How a designed minibinder meets the sheet and helix of a ribosomal protein

Begin with an arginine. It stands on a strand of the target, its positive charge exposed, and a binder can answer it with acids. Around it lie a tyrosine, a leucine and a patch of nonpolar and polar strand residues, with a lysine and a phenylalanine on a helix nearby. The target is small ribosomal subunit protein bS6 from Verrucomicrobiota, and the binder is an 89-residue minibinder. Structures and binding outcomes alike are calculated here; nobody has measured them.

Target sequence: MKHYESTFILDIQGKEDGVDAAIADIKSTIEALGGKVSGTQRMDRRKFERQAGKLDHGYYLGVSFQLAPTKLGELKAKFQFDERVYRQYHLAKESKPAPTAA
Starting binder sequence: MSEEEREFLEFLEKILREVEEEGVEELNSMEYLFYLAGAQTLAEDYEERGKFSEEFLRRVRELLEELERALREEDYEAFYEALKDFLFN

A model of the two together, with the target as the first chain:
């Protein structure tokens, strides 16, 4: 089991109810692969829109989870052709003491 | 430079200002990951359109690798310094 923090960039054409469905599907997929979701976080739209100007490319969703590294490819493949998912980025966290105090 | 190259730099500068405004250690790991993903997405979009010169693309790829490594190691000072160095050096 490794810890991952992943970003899914959703192309939902401003339909926020599609975000909830995508979150549920991502969580259930991770769980079906034997993983465990520890958290999700949505990007604050006002913050991003203020920073991005005219380069708003969808809705950013963060997912923190544990998964066997051998299962990550199946997770990627599940969403590779999902029309709701414009981009996905997966970061394996290092096994160091966590720097975050929160 | 192309308009897209300038827009990419402006996007990075907005990220840098956000980090400075909030404080390097006040942002959580997921917020940094969003900044990296945004930069990656924009770079990929503009690269696909052929809007980056070869030299600009090389610099961007090196930056994105440094940022990713910084986040993998949870070294947020390194993230900040890499971004600042890219924009002002």
């Amino acid at each position: 089991m490794k810890h991952y923090e992943s970003t899914f960039i959703l192309d939902i054409q401003g339909k926020e109810d599609g975000v909830d469905a995508a979150i549920a599907d991502i969580k259930s997929t991770i769980e079906a692969l034997g993983g465990k979701v520890s958290g999700t976080q949505r990007m604050d739209r006002r913050k991003f829109e203020r920073q991005a100007g005219k380069l708003d490319h969808g809705y950013y969703l963060g997912v923190s989870f544990q998964l066997a590294p051998t299962k990550l490819g199946e997770l990627k493949a599940k969403f590779q052709f999902d029309e709701r998912v414009y981009r996905q980025y997966h970061l394996a966290k290092e096994s160091k003491p966590a720097p975050t105090a929160a | 430079m192309s308009e897209e190259e300038r827009e990419f730099l402006e996007f990075l500068e907005k990220i840098l200002r956000e980090v400075e405004e909030e404080g390097v250690e006040e942002l959580n790991s997921m917020e940094y990951l969003f900044y990296l993903a945004g930069a990656q997405t924009l770079a990929e979009d503009y690269e696909e359109r052929g809007k980056f010169s070869e030299e600009f693309l090389r610099r961007v790829r090196e930056l994105l690798e440094e940022l990713e490594r910084a986040l993998r190691e949870e070294d947020y000072e390194a993230f900040y310094e890499a971004l600042k160095d890219f924009l002002f050096n």

The arginine is the target's Arg87. In the starting model, the binder's Glu44, Asp45 and Glu48, all on its second helix, form salt bridges with it. The same helix lays Met30, Leu33, Phe34 and Ala37 across the target's strands, while Glu31 pairs with the target's Lys47. The first helix reaches the target's helix and the loop after it through Phe11, Lys14 and Glu18. The third helix and the loop after it meet Leu91, Lys93 and Glu94. Now let us change things, always working from the best design so far.

Does a variant with Glu18Trp, Phe34Val and Arg49Asp render the binder less effective at binding the target?
Prediction: yes, less effective, so the best design so far stays as it was. Phe34, mid-helix, touches seven target residues, from Thr7 to Met43 and Gly62; Val34 keeps only Met43 and Tyr60 and adds Phe48. Trp18 still lies on Lys47 but loses Glu18's salt bridge. Asp49 gains one with the target's Lys54. The likely reason is lost nonpolar contact at 34, though the three replacements came together.

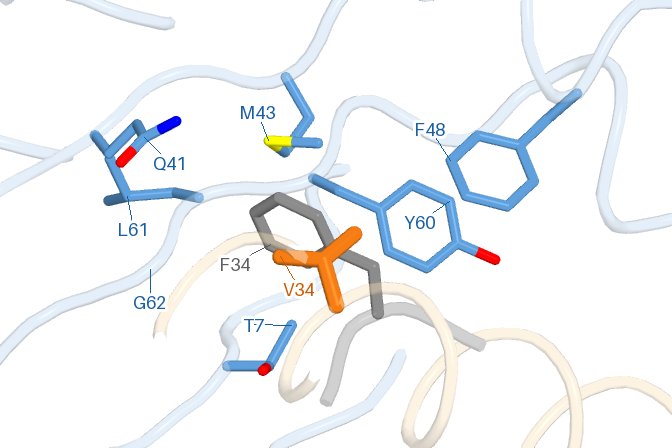
Close-up of Phe34Val beside the target's Thr7, Gln41, Met43, Phe48, Tyr60, Leu61 and Gly62, with the old side chain gray, the new one orange and the target blue. Dashes in these pictures mark polar contacts in a single prediction; some don't hold up in repeat predictions, and the text doesn't count them.

Will the target be bound less tightly after Glu18Ser, Leu42Asn and Tyr76Met?
Prediction: no, about equally tightly, and nothing is carried forward. Ser18, on the first helix, gives up the charge pairing with Lys47 and rests on Gln51. Leu42, at the edge of the second helix, leaves Leu55, and Asn42 only grazes Asp56. Tyr76 had little contact to lose. Perhaps these edge positions matter less than the center.

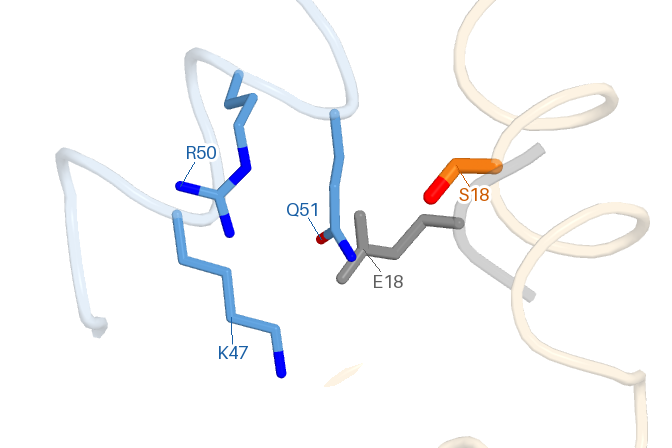
Close-up of Glu18Ser beside the target's Lys47, Arg50 and Gln51.

Characterise the effect of Glu7Asp, Tyr35Phe and Tyr46Asp on binding to the target.
Prediction: neutral; binding is essentially unaltered, and the best design so far stands. Residues 7 and 46 have no steady contact before or after. Phe35, on the second helix, now lies against the target's Phe48, a plausible meeting of two aromatic rings. Meanwhile the unedited Glu48 loses its salt bridge with Arg87. The contacts do not show whether these changes offset each other.

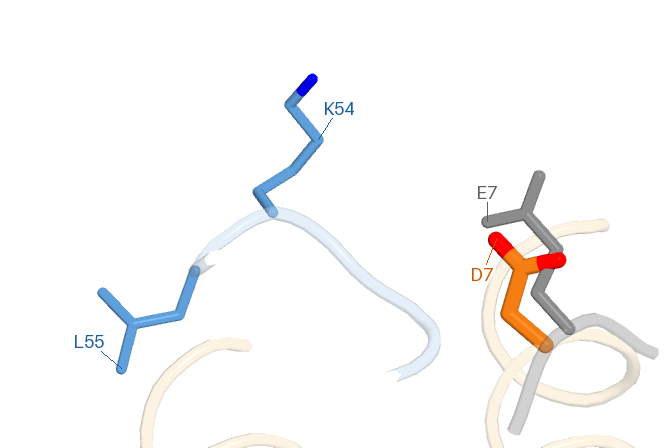
Close-up of Glu7Asp beside the target's Lys54 and Leu55.

What is your verdict on Glu18Tyr, Leu71Phe and Arg72Lys: a help, a hindrance, or neither for binding the target?
Prediction: neither, really, so the replacements are left behind. Tyr18 swaps the salt bridge with Lys47 for a hydrogen bond to Gln51. On the third helix, Leu71 gives up its backbone hydrogen bond to Lys93, and Phe71 settles on Glu5 and Leu91. Lys72 stays on Leu91 without Arg72's backbone bond to Glu94. Gains and losses may roughly cancel.

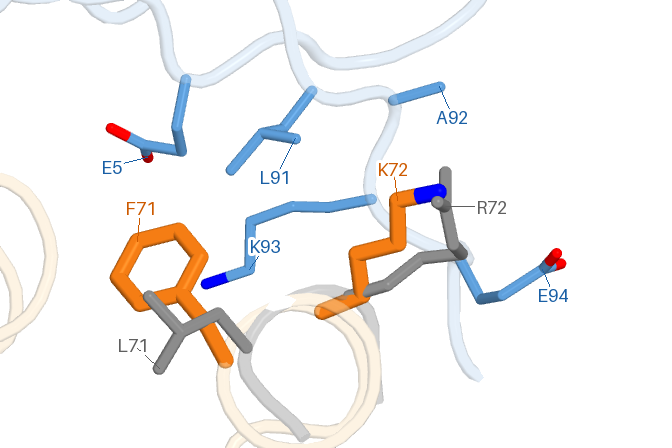
Close-up of Arg72Lys and Leu71Phe beside the target's Glu5, Leu91, Ala92, Lys93 and Glu94.

Explain what Lys14Val, Met30Phe and Ala37Gly do to the binding of the binder.
Prediction: they impair it, and the best design so far is kept. Phe30 holds Gln41, Gly62 and Val63 but loses Glu5 and Ser64. Gly37, with no side chain to offer, slips from Thr7, Tyr60 and Tyr89 to a light touch on Tyr89. Val14 still rests on Gln51 but cannot make Lys14's hydrogen bond to that residue's backbone. Reduced contact is the likely theme, with no single culprit isolated.

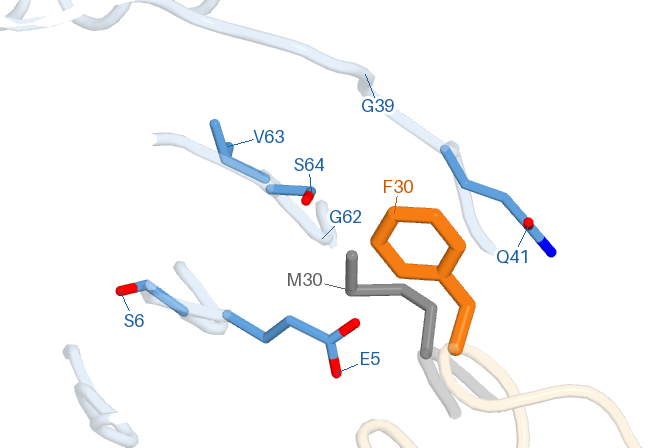
Close-up of Met30Phe beside the target's Glu5, Ser6, Gly39, Gln41, Gly62, Val63 and Ser64.

Does a variant with Glu7Leu, Glu21Met and Leu27Met render the binder less effective at binding the target?
Prediction: no; about equally effective, and the best design so far is unchanged. Residues 7 and 21, on the first helix, touch nothing steadily in either form, and Leu27, in a loop, only brushed Lys47. Replacements away from the contact surface would be expected to do little. Ser29 does lose its hydrogen bond to Glu5 here, without a predicted penalty.

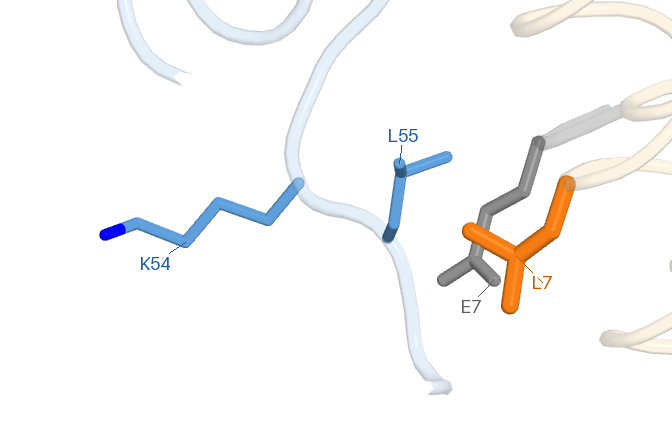
Close-up of Glu7Leu beside the target's Lys54 and Leu55.

Will the target be bound less tightly after Thr41Ala, Arg49Glu and Glu74Asp?
Prediction: no, more tightly, and this variant becomes the best design so far. Thr41, on the second helix, touches Ile9 and Tyr86; Ala41 drops those contacts but keeps the backbone hydrogen bond to Tyr89. Glu49 lightly meets Lys54, and Asp74 preserves the salt bridge with Lys93. Opposite charge may help at 49, but the whole pose shifts, so the gain cannot be assigned.

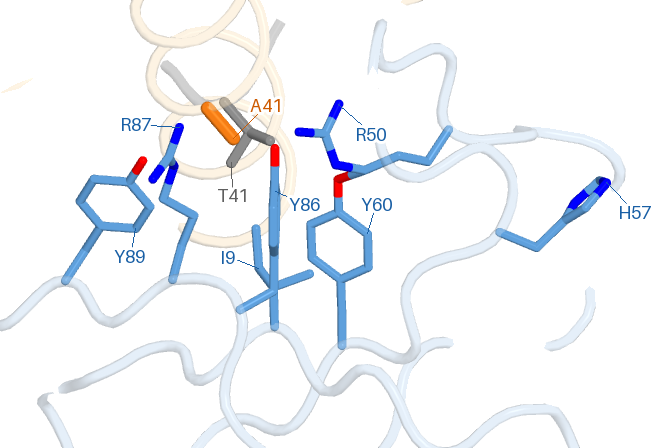
Close-up of Thr41Ala beside the target's Ile9, Arg50, His57, Tyr60, Tyr86, Arg87 and Tyr89.

Characterise the effect of Phe11Ile, Glu31Gln and Ala37Leu on binding to the target.
Prediction: strongly unfavourable; binding suffers badly, and all three are dropped. Ile11 keeps Phe48 but loses Gln51. Gln31 lacks the charge of Glu31, though that residue was making only slight contact in this pose. Leu37 reaches Phe8 and Ile9 beside Thr7 but leaves Tyr89. A bulkier side chain at 37 may crowd the helix against the sheet.

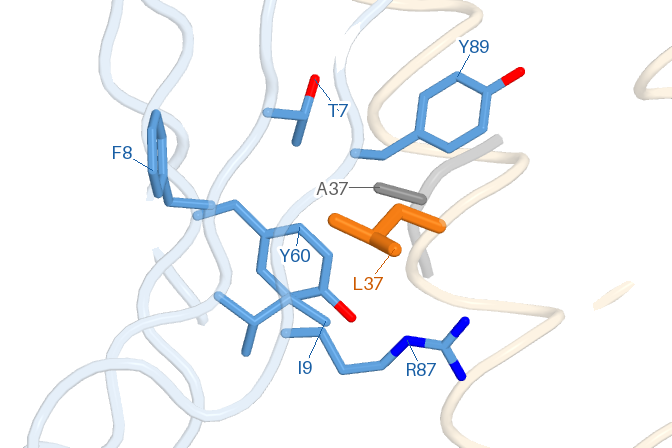
Close-up of Ala37Leu beside the target's Thr7, Phe8, Ile9, Tyr60, Arg87 and Tyr89.

And Ala41Gln, Asp45Thr and Leu71Ile: a help, a hindrance, or neither for binding the target?
Prediction: a hindrance, so the best design so far remains. Gln41 gains contact with Ile9, Tyr86 and Arg87 and keeps the backbone bond to Tyr89. Thr45 loses Asp45's hydrogen bond to Tyr86 and salt bridge with Arg87. Ile71 adds Leu91 and retains the backbone bond to Lys93. The lost negative charge at 45 is one possible reason; more contact elsewhere does not rescue the variant.

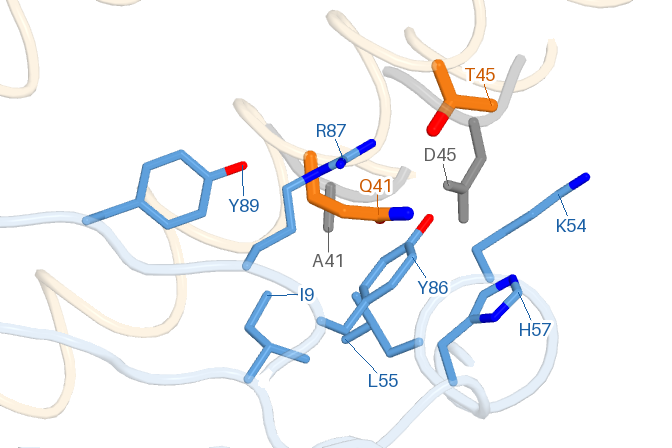
Close-up of Ala41Gln and Asp45Thr beside the target's Ile9, Lys54, Leu55, His57, Tyr86, Arg87 and Tyr89.

Explain what Met30Gln, Leu33Tyr and Phe34Asp do to the binding of the binder.
Prediction: they impair it severely, and none is carried forward. Before, these neighbors on the second helix cover Glu5, Ser6, Leu91 and much of the strand surface around Gln41 and Gly62. Afterward the model settles on no reliable placement, so new contacts cannot be read. Putting polar and charged groups into a largely nonpolar center is the probable trouble.

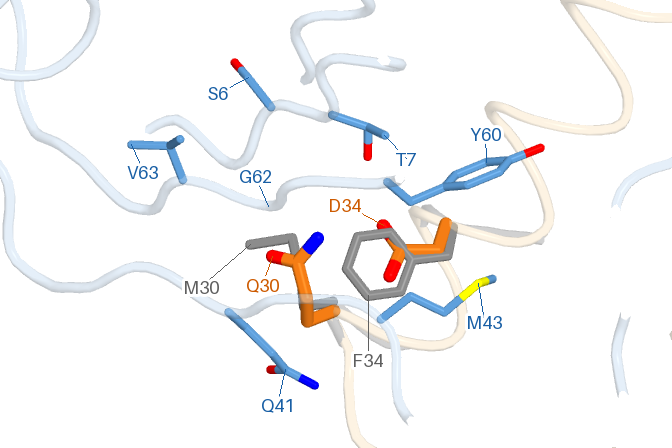
Close-up of Phe34Asp and Met30Gln, laid onto the earlier design's pose, beside the target's Ser6, Thr7, Gln41, Met43, Tyr60, Gly62 and Val63.

Does a variant with Phe11Tyr, Glu31Met and Glu44Ile render the binder less effective at binding the target?
Prediction: yes, less effective, and the best design so far holds. Tyr11 trades Phe48 and Gln51 for Leu55. Met31 lies against Met43 and Lys47. Ile44 loses the salt bridge with Arg87 and the hydrogen bond to Tyr89, leaving only a faint touch on Arg87. An uncharged side chain facing an arginine is a likely weakness, though the pose also moves.

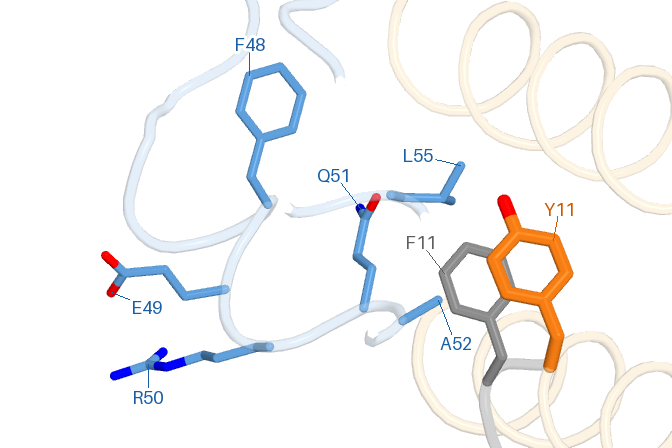
Close-up of Phe11Tyr beside the target's Phe48, Glu49, Arg50, Gln51, Ala52 and Leu55.

Will the target be bound less tightly after Gly38Ser, Glu49Arg and Glu68Gln?
Prediction: no, about equally tightly, so the replacements are set aside. Ser38 makes fuller contact with Tyr60, Arg49 loses the light touch on Lys54, and Gln68, on the third helix, still covers Leu91. Unexpectedly, the unedited Asp45 loses its bonds to Tyr86 and Arg87. The contacts do not explain why this costs nothing in the prediction.

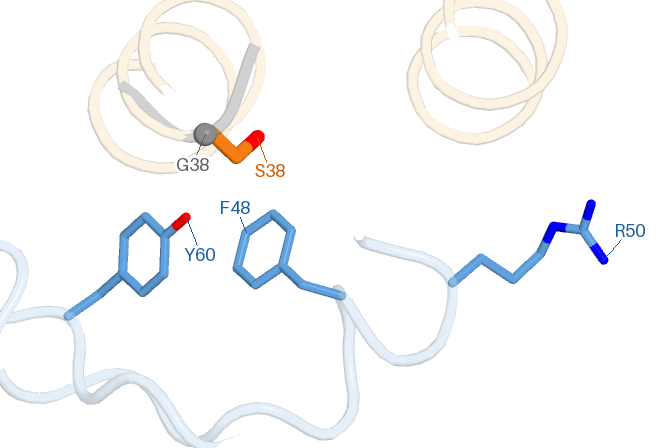
Close-up of Gly38Ser beside the target's Phe48, Arg50 and Tyr60.

Characterise the effect of Phe11Leu, Glu18Asp and Glu68Lys on binding to the target.
Prediction: favourable; binding improves, and this variant is the new best design so far. Leu11 makes less contact than Phe11, just grazing Ala52. Asp18 forms a salt bridge with the target's Arg50, and Lys68 stays on Leu91. Glu31 also pairs with Lys47 again. Added charge pairing may contribute, but the three replacements are not separated.

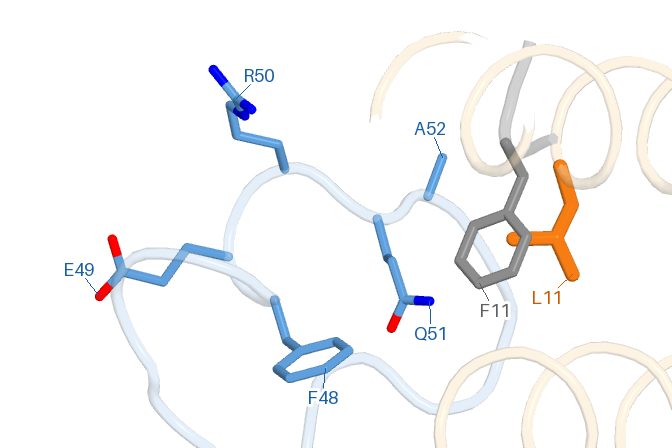
Close-up of Phe11Leu beside the target's Phe48, Glu49, Arg50, Gln51 and Ala52.

What would you say of Phe34Met, Gln40Met and Glu73Lys: a help, a hindrance, or neither for binding the target?
Prediction: a help, and the best design so far now includes all three. Met34 gives up Thr7, Arg42 and Gly62 but covers Gln41, Met43, Phe48, Tyr60 and Leu61. Met40 stays on Tyr89. Lys73, on the third helix, lightly meets Glu94 and Ser95 where Glu73 set one acid beside another. Relief of that like charge is a reasonable guess, not an isolated cause.

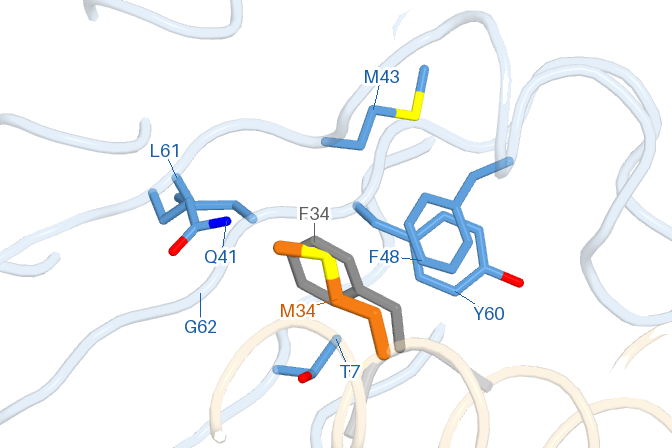
Close-up of Phe34Met beside the target's Thr7, Gln41, Met43, Phe48, Tyr60, Leu61 and Gly62.

Explain what Lys14Phe, Leu42Ala and Lys68Arg do to the binding of the binder.
Prediction: they impair it, and the best design so far is retained. Phe14 leaves Gln51 for Lys47 and Arg50. Ala42 loses a slight touch on Lys54, and Arg68 covers Leu91 much as Lys68 did. A nonpolar ring among charged and polar neighbors may suit position 14 poorly, but the contacts do not settle it.

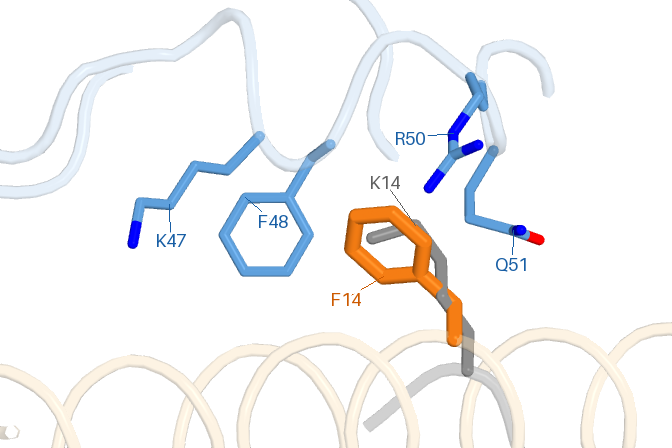
Close-up of Lys14Phe beside the target's Lys47, Phe48, Arg50 and Gln51.

Does a variant with Glu44Trp, Asp45Ser and Leu71Asn render the binder less effective at binding the target?
Prediction: yes, less effective, so nothing changes in the best design so far. Trp44 still lies on Arg87 but loses the salt bridge and Tyr89. Ser45 only skims Gly53, Lys54, Tyr86 and Arg87, where Asp45 held the last two by hydrogen bond and salt bridge. Asn71 keeps its backbone bond to Lys93. Removing two acids near Arg87 is the likeliest cost.

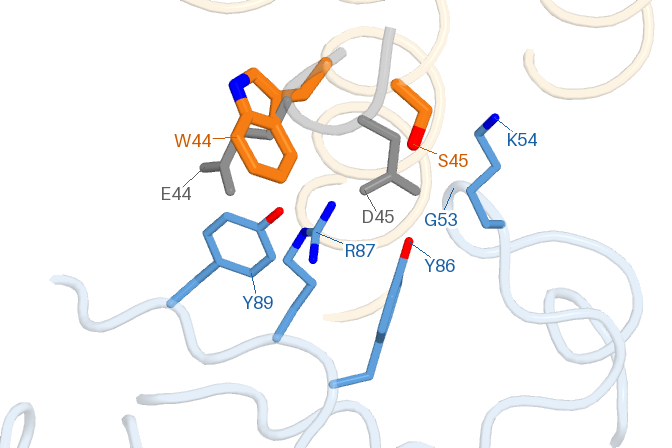
Close-up of Asp45Ser and Glu44Trp beside the target's Gly53, Lys54, Tyr86, Arg87 and Tyr89.

Will the target be bound less tightly after Met30Asp, Tyr35Arg and Leu71Tyr?
Prediction: yes, far less tightly, and the variant is abandoned. Asp30 keeps Gln41 but loses Gly62, Val63 and Ser64. Arg35 holds Phe48 but not Gln51. Tyr71 gains Glu5, Leu91 and Lys93 and keeps its backbone bond. A charged group at 30, where Met30 lay on the strands, is the probable problem.

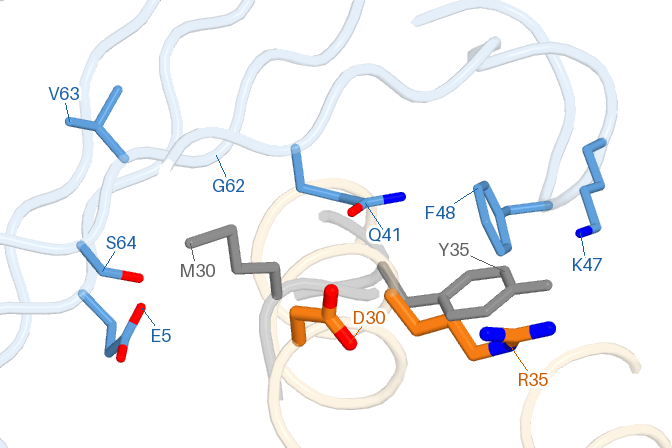
Close-up of Met30Asp and Tyr35Arg beside the target's Glu5, Gln41, Lys47, Phe48, Gly62, Val63 and Ser64.

Characterise the effect of Ser29Lys, Met40Leu and Asp45Gln on binding to the target.
Prediction: strongly unfavourable; binding suffers badly, and the best design so far is untouched. Lys29 exchanges a hydrogen bond to Glu5 for a salt bridge with it, which looks attractive on paper. Leu40 stays on Tyr89. Gln45 keeps Lys54 but loses Tyr86 and Arg87. The missing acid at 45 may matter, yet the contacts hardly account for so large a drop.

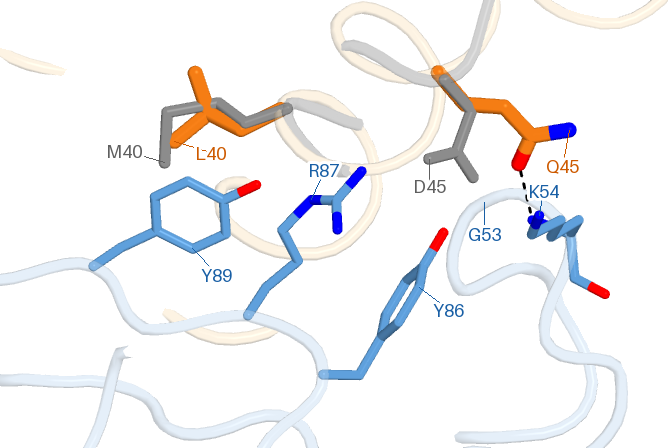
Close-up of Asp45Gln and Met40Leu beside the target's Gly53, Lys54, Tyr86, Arg87 and Tyr89.

The overall best is therefore the variant that brought in Met34, Met40 and Lys73, on top of Ala41, Glu49, Asp74, Leu11, Asp18 and Lys68. It is predicted to bind far better than the starting design.

Final binder sequence: MSEEEREFLELLEKILRDVEEEGVEELNSMEYLMYLAGAMALAEDYEEEGKFSEEFLRRVRELLEELKRALRKDDYEAFYEALKDFLFN

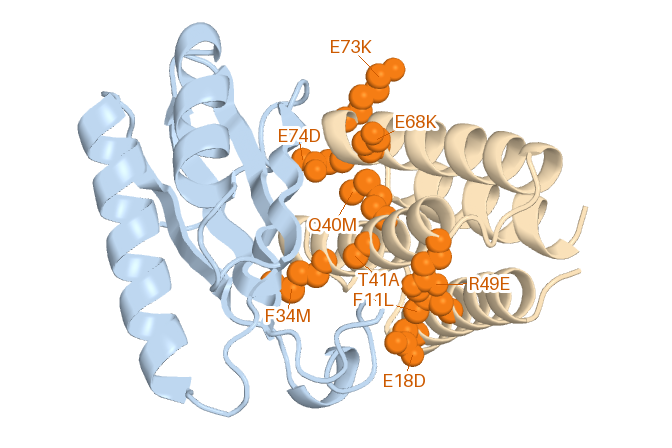
The whole final complex, with the target pale blue, the binder pale orange and the side chains that differ from the start shown as orange spheres.

What, then, does this target want from a binder? The predictions favor a second helix with a nonpolar center. Position 30 does best as Met, since variants with Phe, Gln or Asp all fare worse. Position 34 wants a long nonpolar side chain: Phe serves, Met sits in the best design, and Val and Asp appear only in losing variants. Keep 37 as Ala, because both Gly and Leu come with losses. Ala also suits 41, where the backbone makes the bond to Tyr89.

Near Arg87, keep acids at 44 and 45. Every variant that replaces either one is predicted to do worse, always with other replacements alongside, although one neutral variant loses the bonds of Asp45 without editing it. Glu31 suits Lys47, and Lys73 suits the neighborhood of Glu94. Positions 7 and 21 look tolerant, and 18 accepts several side chains. Avoid charge in the nonpolar center, and do not trust a new contact by itself: several losing variants gain them.